# Mutating a nanobody against the chaperone TorD

The target is the molecular chaperone TorD from Natranaerobius trueperi, or possibly one domain of it.

Target sequence: MISDIRILNYQLLSSLFYDVPNELQLKDYLLITKRLSEICDKDTRNELHFLNNRIESVLDKDLNQIAVEYSKLFLLPNGVVPYASCYLDGKKLLKQESWEQVKDFYMKLGWKIDEDENYLADHISVELAFMAKLVEECDKKVQNQFFNSFLITWLPSLFQDIKNKEISYFYYAVACFGDAFIKKEQNRIWDGGVKNG

Starting nanobody: EVQLQESGGGLVQAGGSLRLSCAASGSISSMNTLGWYRQAPGKQREVVAVIPTNRLSVYVDSVKGRFTISRDNAKNTVYLQMNSLKPEDTAVYYCNVAKGLLGKNQEWGKGTLVTVSS

Predicted starting complex, target first:
């Protein structure tokens, strides 16, 4: 059960960043966020309720607004670039050392990104989907290594940048949820180091 | 590429039960999200139930407690057990298989009609 909860949170966050959600996806997210809010910790639950309210608002009012927001945040100039190399490498360019390092991590585990994947290996959606796979298939040592090396290093900064953008409405709530969940995951790793007491 | 075939639809009186099946032509795994969706006449397609992981299922409020989604990965099949059917459950029911949550690389069935008469 707890691994399924973690997998679902990583998959949800990955999916939210993969592409602009359509109406059917938003309705799925509504059900999923309601379910997760029943079973997650208090801090994650509060942000899931916030995200749930934002999903309801978008569904009730204007679906085109979320497409405009997504485009201004992630596709057009002056937005947020959701790639690790743009946060961790000094030049803020794609395909830098951080991208090479995460690709190498995937390869050492025998994992290959699908040939039809539109994003580079260090895109937030790709890294989060891979983390979900690690939770499903690998021991906690591998999970913790990936989290510490490739997620916590830049995701808090990305989420803060999203919150700071004036256009950010739906993705403000997504970033708040992301912050809470990533913090919970960081604490799980810390507690896991002393857990046998 | 996975192809999906729904079966088990038909006409049933209110209060009755039906079991929908969706057979996949290829392998499905724990990393696939499986779902049942429905489209009533004049309405948009809506989610009924999804299994985003092996053991977590979620339902729209209107069917919670009455419908049960399940998966059999060995048979590459997803099921929807529908009990205490109501006329408002009348719709074409569609099966969906996705990599991750509904998005890239999803496959839809052709649908099966469920009609619930009063």
């Amino acid at each position: 059960m707890i691994s399924d909860i973690r997998i679902l949170n990583y998959q949800l966050l990955s999916s939210l960043f993969y592409d602009v959600p359509n109406e059917l996806q938003l309705k799925d997210y509504l059900l999923i966020t309601k379910r997760l809010s029943e079973i997650c910790d208090k801090d994650t639950r509060n942000e899931l309720h916030f995200l749930n309210n934002r999903i309801e608002s978008v569904l009730d009012k204007d679906l085109n607004q979320i497409a405009v927001e997504y485009s201004k945040l992630f596709l057009l100039p002056n937005g947020v670039v959701p790639y690790a190399s743009c946060y961790l490498d000094g030049k803020k360019l794609l395909k830098q050392e951080s991208w090479e390092q995460v690709k190498d991590f995937y390869m050492k585990l025998g994992w290959k990104i699908d040939e039809d994947e539109n994003y580079l290996a260090d895109h937030i959606s790709v890294e989060l989907a891979f983390m979900a796979k690690l939770v499903e298939e690998c021991d906690k040592k591998v999970q913790n290594q990936f989290f510490n090396s490739f997620l916590i290093t830049w995701l808090p900064s990305l989420f803060q940048d999203i919150k700071n953008k004036e256009i950010s409405y739906f993705y403000y709530a997504v970033a708040c949820f992301g912050d809470a969940f990533i913090k919970k995951e960081q604490n799980r790793i810390w507690d896991g180091g002393v857990k046998n007491g | 590429e996975v192809q999906l075939q729904e079966s088990g639809g038909g006409l049933v009186q209110a209060g009755g039960s039906l079991r929908l099946s969706c057979a996949a032509s290829g392998s499905i795994s724990s990393m696939n999200t499986l779902g049942w969706y429905r489209q009533a006449p004049g309405k948009q397609r809506e989610v009924v139930a999804v299994i985003p992981t092996n053991r977590l299922s979620v339902y729209v409020d209107s069917v919670k407690g009455r419908f049960t989604i399940s998966r059999d990965n060995a048979k590459n099949t997803v099921y929807l057990q529908m009990n205490s059917l109501k006329p408002e459950d009348t719709a074409v029911y569609y099966c969906n298989v996705a990599k991750g949550l509904l998005g890239k690389n999803q496959e839809w069935g052709k649908g099966t009609l469920v009609t619930v008469s009063s």

The site is mostly helical, combining target residues between Asp4 and Ile39 with a patch around Lys133 and Glu136. Numbering runs sequentially along each chain, without an antibody scheme. All complexes were modeled, so structures and outcomes are predictions rather than measurements. Each round mutated the best nanobody so far, called the template.

## Round 1: M31L and S57I

Against the starting template, M31L with S57I was predicted to bind worse. In CDR1, Leu31 kept methionine's packing on target Lys133 and Glu136, lost Ala132 and gained a backbone hydrogen bond to Gln11. CDR2 position 57 only grazed target Arg35 either way. These contacts did not explain the decline.

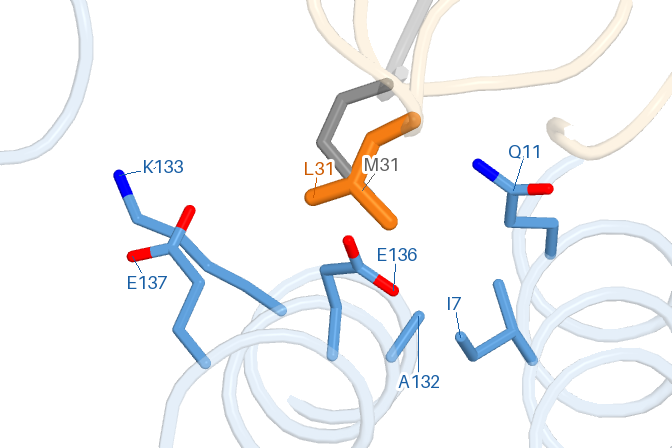
M31L near target Gln11, Lys133 and Glu136, with the old side chain gray, the new one orange and target residues blue. The close-ups each come from a single predicted structure, whose polar contacts are dashed; some don't hold up in repeat predictions, and the text doesn't count them.

## Round 2: M31L and L102V

Predicted affinity for the M31L/L102V variant went up, making it the template. Leu31 behaved as in round 1. In CDR3, the smaller Val102 kept the backbone hydrogen bond to target Gln25 and added packing on Asp28. The different outcome pointed to the partner mutations, though M31L was never tested alone.

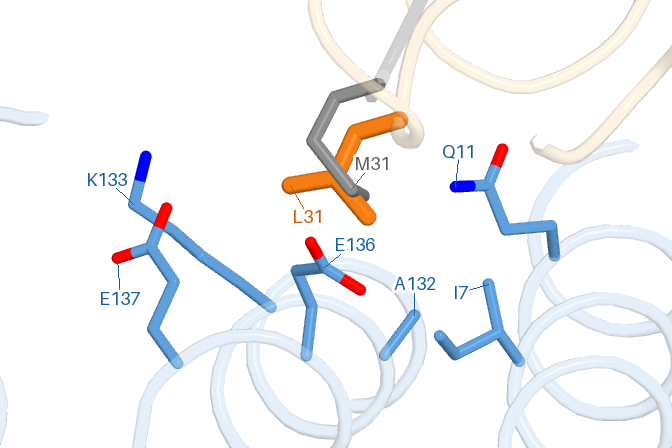
M31L beside target Ile7, Gln11, Lys133 and Glu136.

## Round 3: L101Y

Upon L101Y, the modeled complex formed far less readily. CDR3 Leu101 had nestled among target Gln11, Leu12, Ser15, Tyr29 and Ile32. Tyrosine kept only Gln11, reaching Tyr18 and Ala129 instead, while neighboring Val102 lost its Gln25 and Asp28 contacts. The ring was probably too large for leucine's partly hydrophobic pocket.

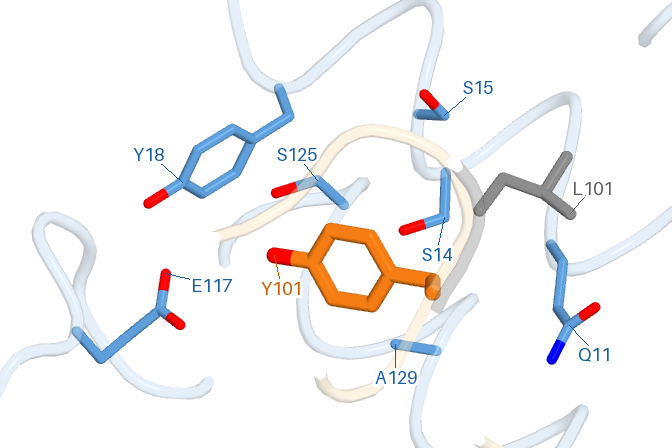
L101Y near target Gln11, Tyr18 and Ala129, with the old binder laid onto the new pose.

## Round 4: S30R and L31N

Incorporating S30R and L31N sharply reduced predicted affinity. Arg30 packed against target Glu136 but lost serine's hydrogen bond, forming no salt bridge despite the opposite charges. Polar Asn31 gave up leucine's packing on Lys133 and Glu136 and its backbone bond to Gln11. Either change could have loosened CDR1.

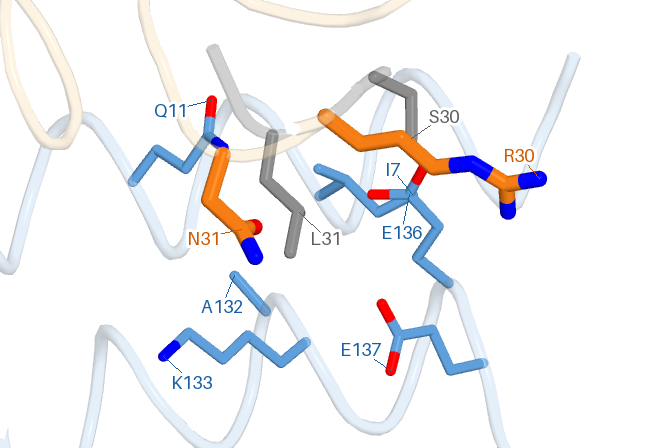
S30R and L31N beside target Gln11, Lys133 and Glu136.

## Round 5: S57Y and K99R

The S57Y/K99R variant bound less strongly, according to the prediction. Tyr57 merely brushed target Arg35, as serine had, and CDR3 Arg99 preserved lysine's salt bridge to target Asp114. Neither larger side chain added a contact, and CDR2 lost packing on target Met1, Ile5 and Ile32.

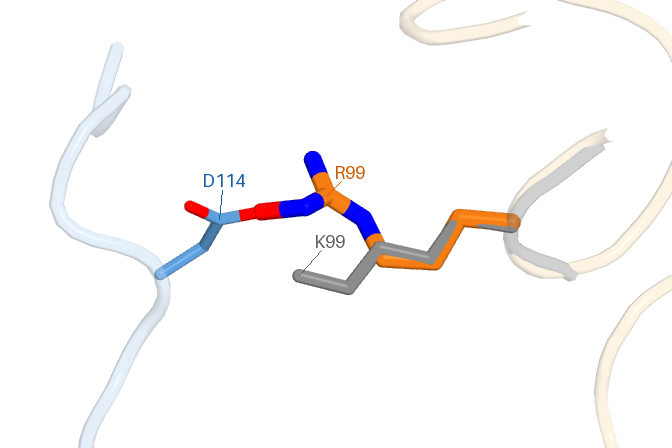
K99R next to target Asp114.

## Round 6: V58L

Compared with the template, V58L came out worse in predicted binding. CDR2 Leu58 touched the same target residues as valine: Leu31, Ile32 and Arg35. Nearby, binder Leu56 lost target Ile5 and Ile39, and binder Arg55 lost Met1, suggesting that the extra length nudged the loop out of position.

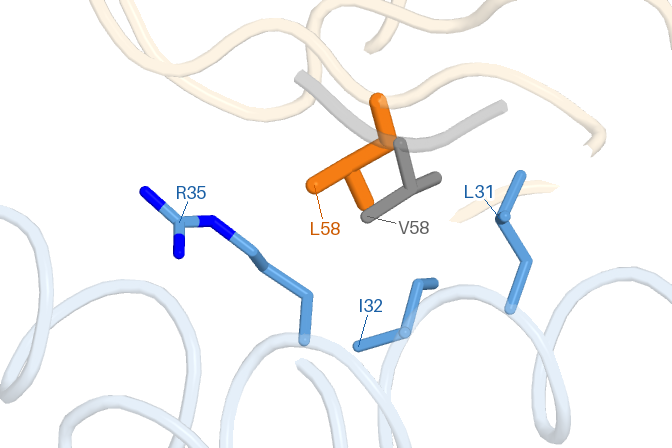
V58L against target Leu31, Ile32 and Arg35.

## Round 7: T53V and S57T

Predicted affinity rose with T53V and S57T, and both joined the template. In CDR2, Val53 replaced a hydroxyl with a methyl and added target Leu8 to its Asp4 and Ile7 contacts, a sensible match for that greasy helix face. Thr57 gained a backbone hydrogen bond to target Arg35, and binder Asn54 gained a hydrogen bond to Asp4. The two mutations' contributions could not be separated.

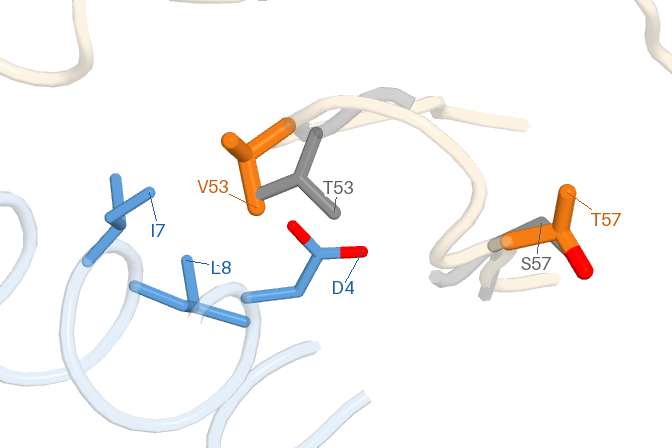
T53V and S57T, with target Asp4, Ile7 and Leu8.

## Round 8: N105I

With N105I, the modeled complex formed less readily. CDR3 Asn105 had only skimmed target Asp116, and isoleucine only skimmed Leu24, so the added hydrophobic surface apparently found little to bury against. Binder Leu31 also lost its packing on target Ile7.

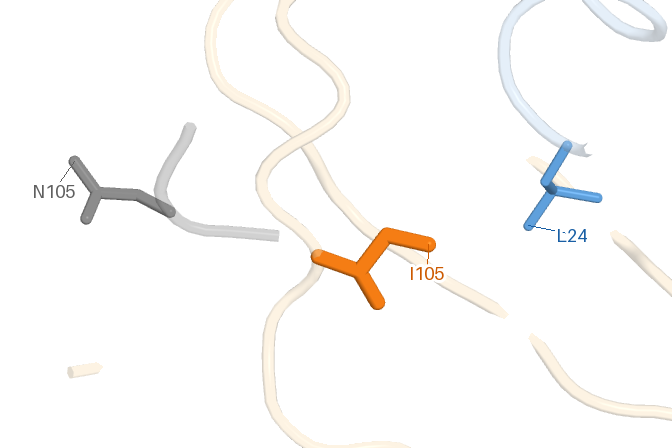
N105I near target Leu24, with the old binder laid onto the new pose.

## Round 9: N54G and V102P

Introducing N54G and V102P lowered predicted affinity. CDR2 Asn54 had hydrogen-bonded to both target Asp4 and Glu136, and glycine lost both bonds. Pro102 exchanged valine's packing, by then on target Tyr18, for a backbone bond to Gln25. Losing the link between two acidic residues was a plausible cost, but proline's rigidity may also have mattered.

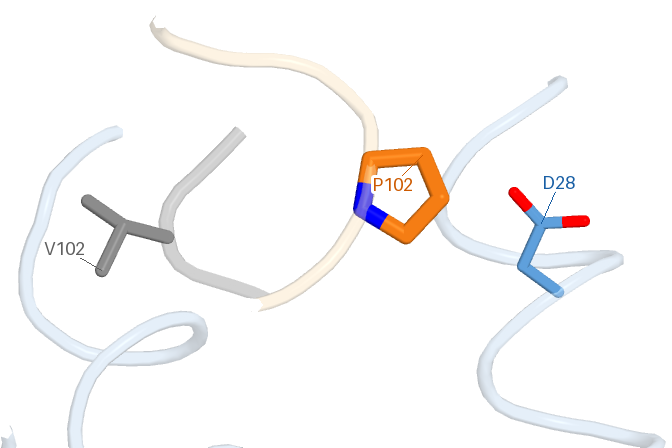
V102P near target Asp28, with the old binder laid onto the new pose.

## Round 10: P52L

The P52L variant was expected to bind less strongly. CDR2 Leu52 retained proline's contact with target Leu8 and added Ile32, but binder Asn54 lost hold of Asp4 and binder Leu31 lost Ile7. Proline may have been shaping the loop so that its neighbors could reach the target.

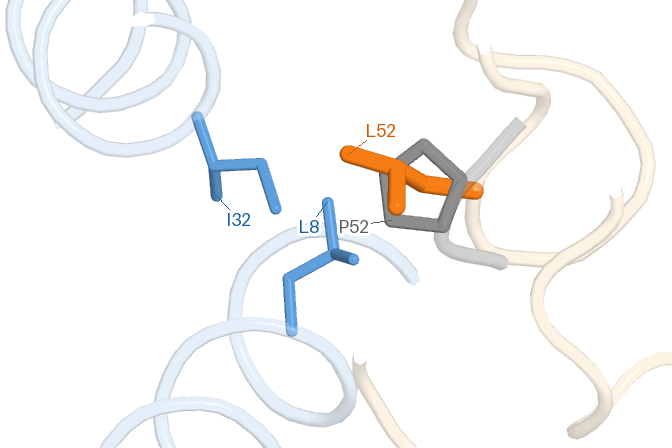
P52L beside target Leu8 and Ile32.

## Round 11: L56I

L56I beat the template in predicted binding and was carried forward. In CDR2, Ile56 kept target Asp4 and Leu8 while trading Met1 for Ile5. Binder Val58 picked up target Ile32 and binder Leu101 picked up Tyr29, although binder Leu31 lost its backbone bond to Gln11. At equal size, isoleucine's shape seemed to fit the helix better.

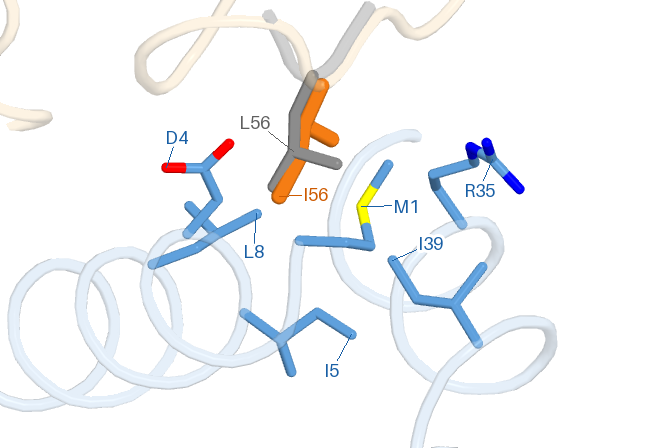
L56I among target Met1, Asp4, Ile5 and Leu8.

## Round 12: L31Y and Y59L

Predicted affinity for the L31Y/Y59L variant fell steeply. Binder Leu31 had packed on target Ile7, Lys133 and Glu136, whereas tyrosine made no lasting contact. Binder Ser30 and Asn54 both lost their hydrogen bonds to Glu136. CDR2 position 59 stayed marginal, just grazing the target's Leu31. Tyr31 may have been too bulky, though Y59L could have contributed.

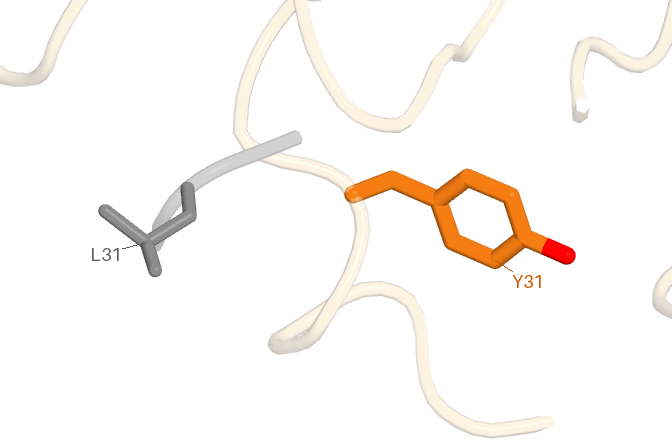
L31Y, with the old binder laid onto the new pose and no target residue close enough to draw.

## Round 13: I56V

After I56V, the modeled complex formed less readily. Isoleucine's packing on target Asp4, Ile5 and Leu8 dwindled to glancing contacts with Asp4, Leu8 and Arg35. Valine shares isoleucine's beta branch but is one carbon shorter, so this position appeared to need reach as well as shape.

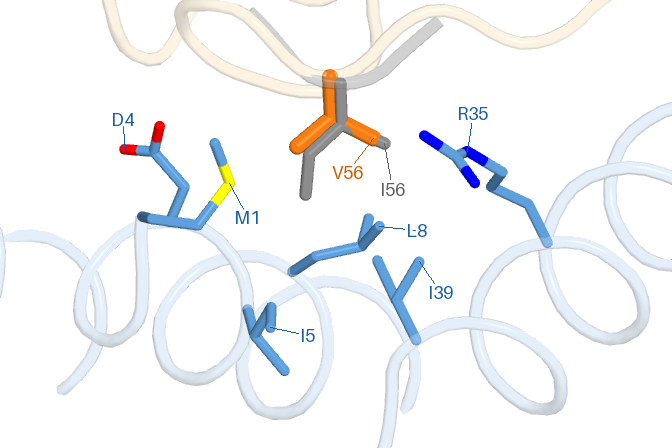
I56V among target Asp4, Ile5, Leu8 and Arg35.

## Round 14: Y59R

Incorporating Y59R cut predicted affinity severely, and the variant could not be placed reliably on the target. Tyr59 had hardly contacted the target's Leu31, so direct contacts offered no explanation. The ring might support the nanobody's own structure, which would also fit round 12.

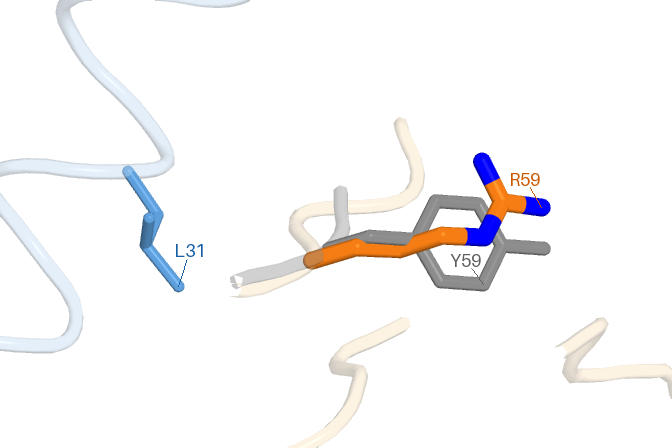
Y59R near target Leu31, with the variant laid onto the earlier design's pose.

## Round 15: T57L

The T57L variant was predicted to bind about as strongly, so the template stayed. Leu57 kept the hydrogen bond to target Arg35, which used the backbone and evidently did not require threonine. Binder Val58 lost target Ile32 and binder Leu101 lost Tyr29, at no clear cost.

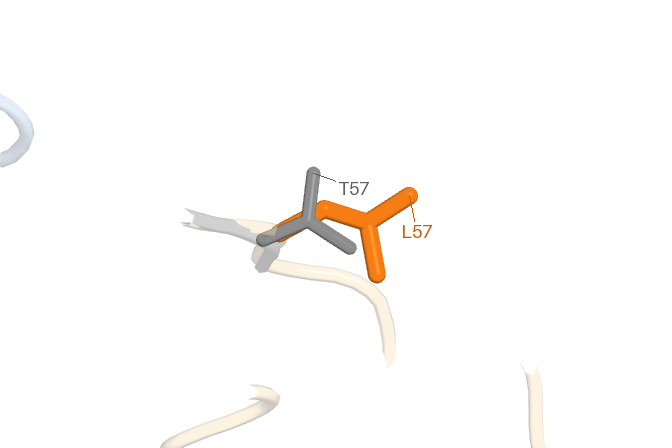
T57L, with no target residue close enough to draw.

## The best design and what TorD wants

The round 11 design, carrying M31L, T53V, L56I, S57T and L102V, was best overall. It had a confidently modeled interface and far better predicted binding than the start.

Final sequence: EVQLQESGGGLVQAGGSLRLSCAASGSISSLNTLGWYRQAPGKQREVVAVIPVNRITVYVDSVKGRFTISRDNAKNTVYLQMNSLKPEDTAVYYCNVAKGLVGKNQEWGKGTLVTVSS

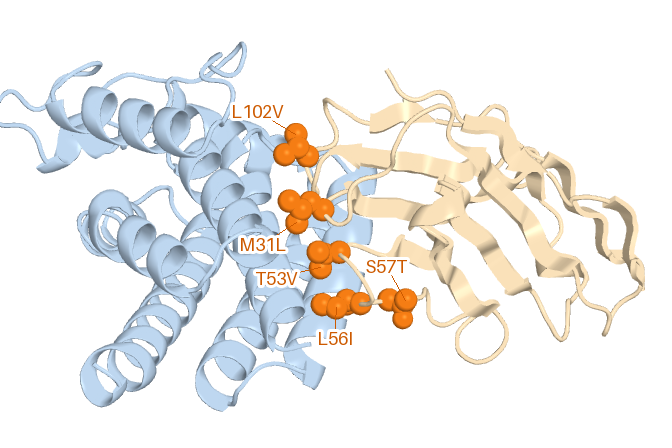
The final complex, with the target pale blue, the binder pale orange and side chains changed from the start as orange spheres.

The predictions favored closely fitted aliphatic side chains on the binder. Pro52, Val53 and Ile56 covered the target helix around Leu8, Val58 met target Leu31, Ile32 and Arg35, and Leu101 filled the space by target Leu12 and Tyr29. The binder's Leu31 lay against target Ile7, Lys133 and Glu136.

Polar contacts completed the modeled interface. Binder Ser30 and Asn54 hydrogen-bonded to target Glu136, with Asn54 also reaching Asp4. Position 57 bonded to target Arg35 through its backbone and accepted threonine or leucine. Untested positions contributed too: binder Tyr37 and Trp108 packed on target Leu24, while binder Asp61 and Lys104 formed salt bridges with target Lys34 and Glu117, respectively.

The predictions argued against tyrosine at binder position 101, leucine at 52 or 58, valine at 56 and isoleucine at 105. They favored keeping Tyr59 despite its slight contact. Losses at 30, 31 and 54 came from paired mutations, so the case for preserving those residues was more tentative.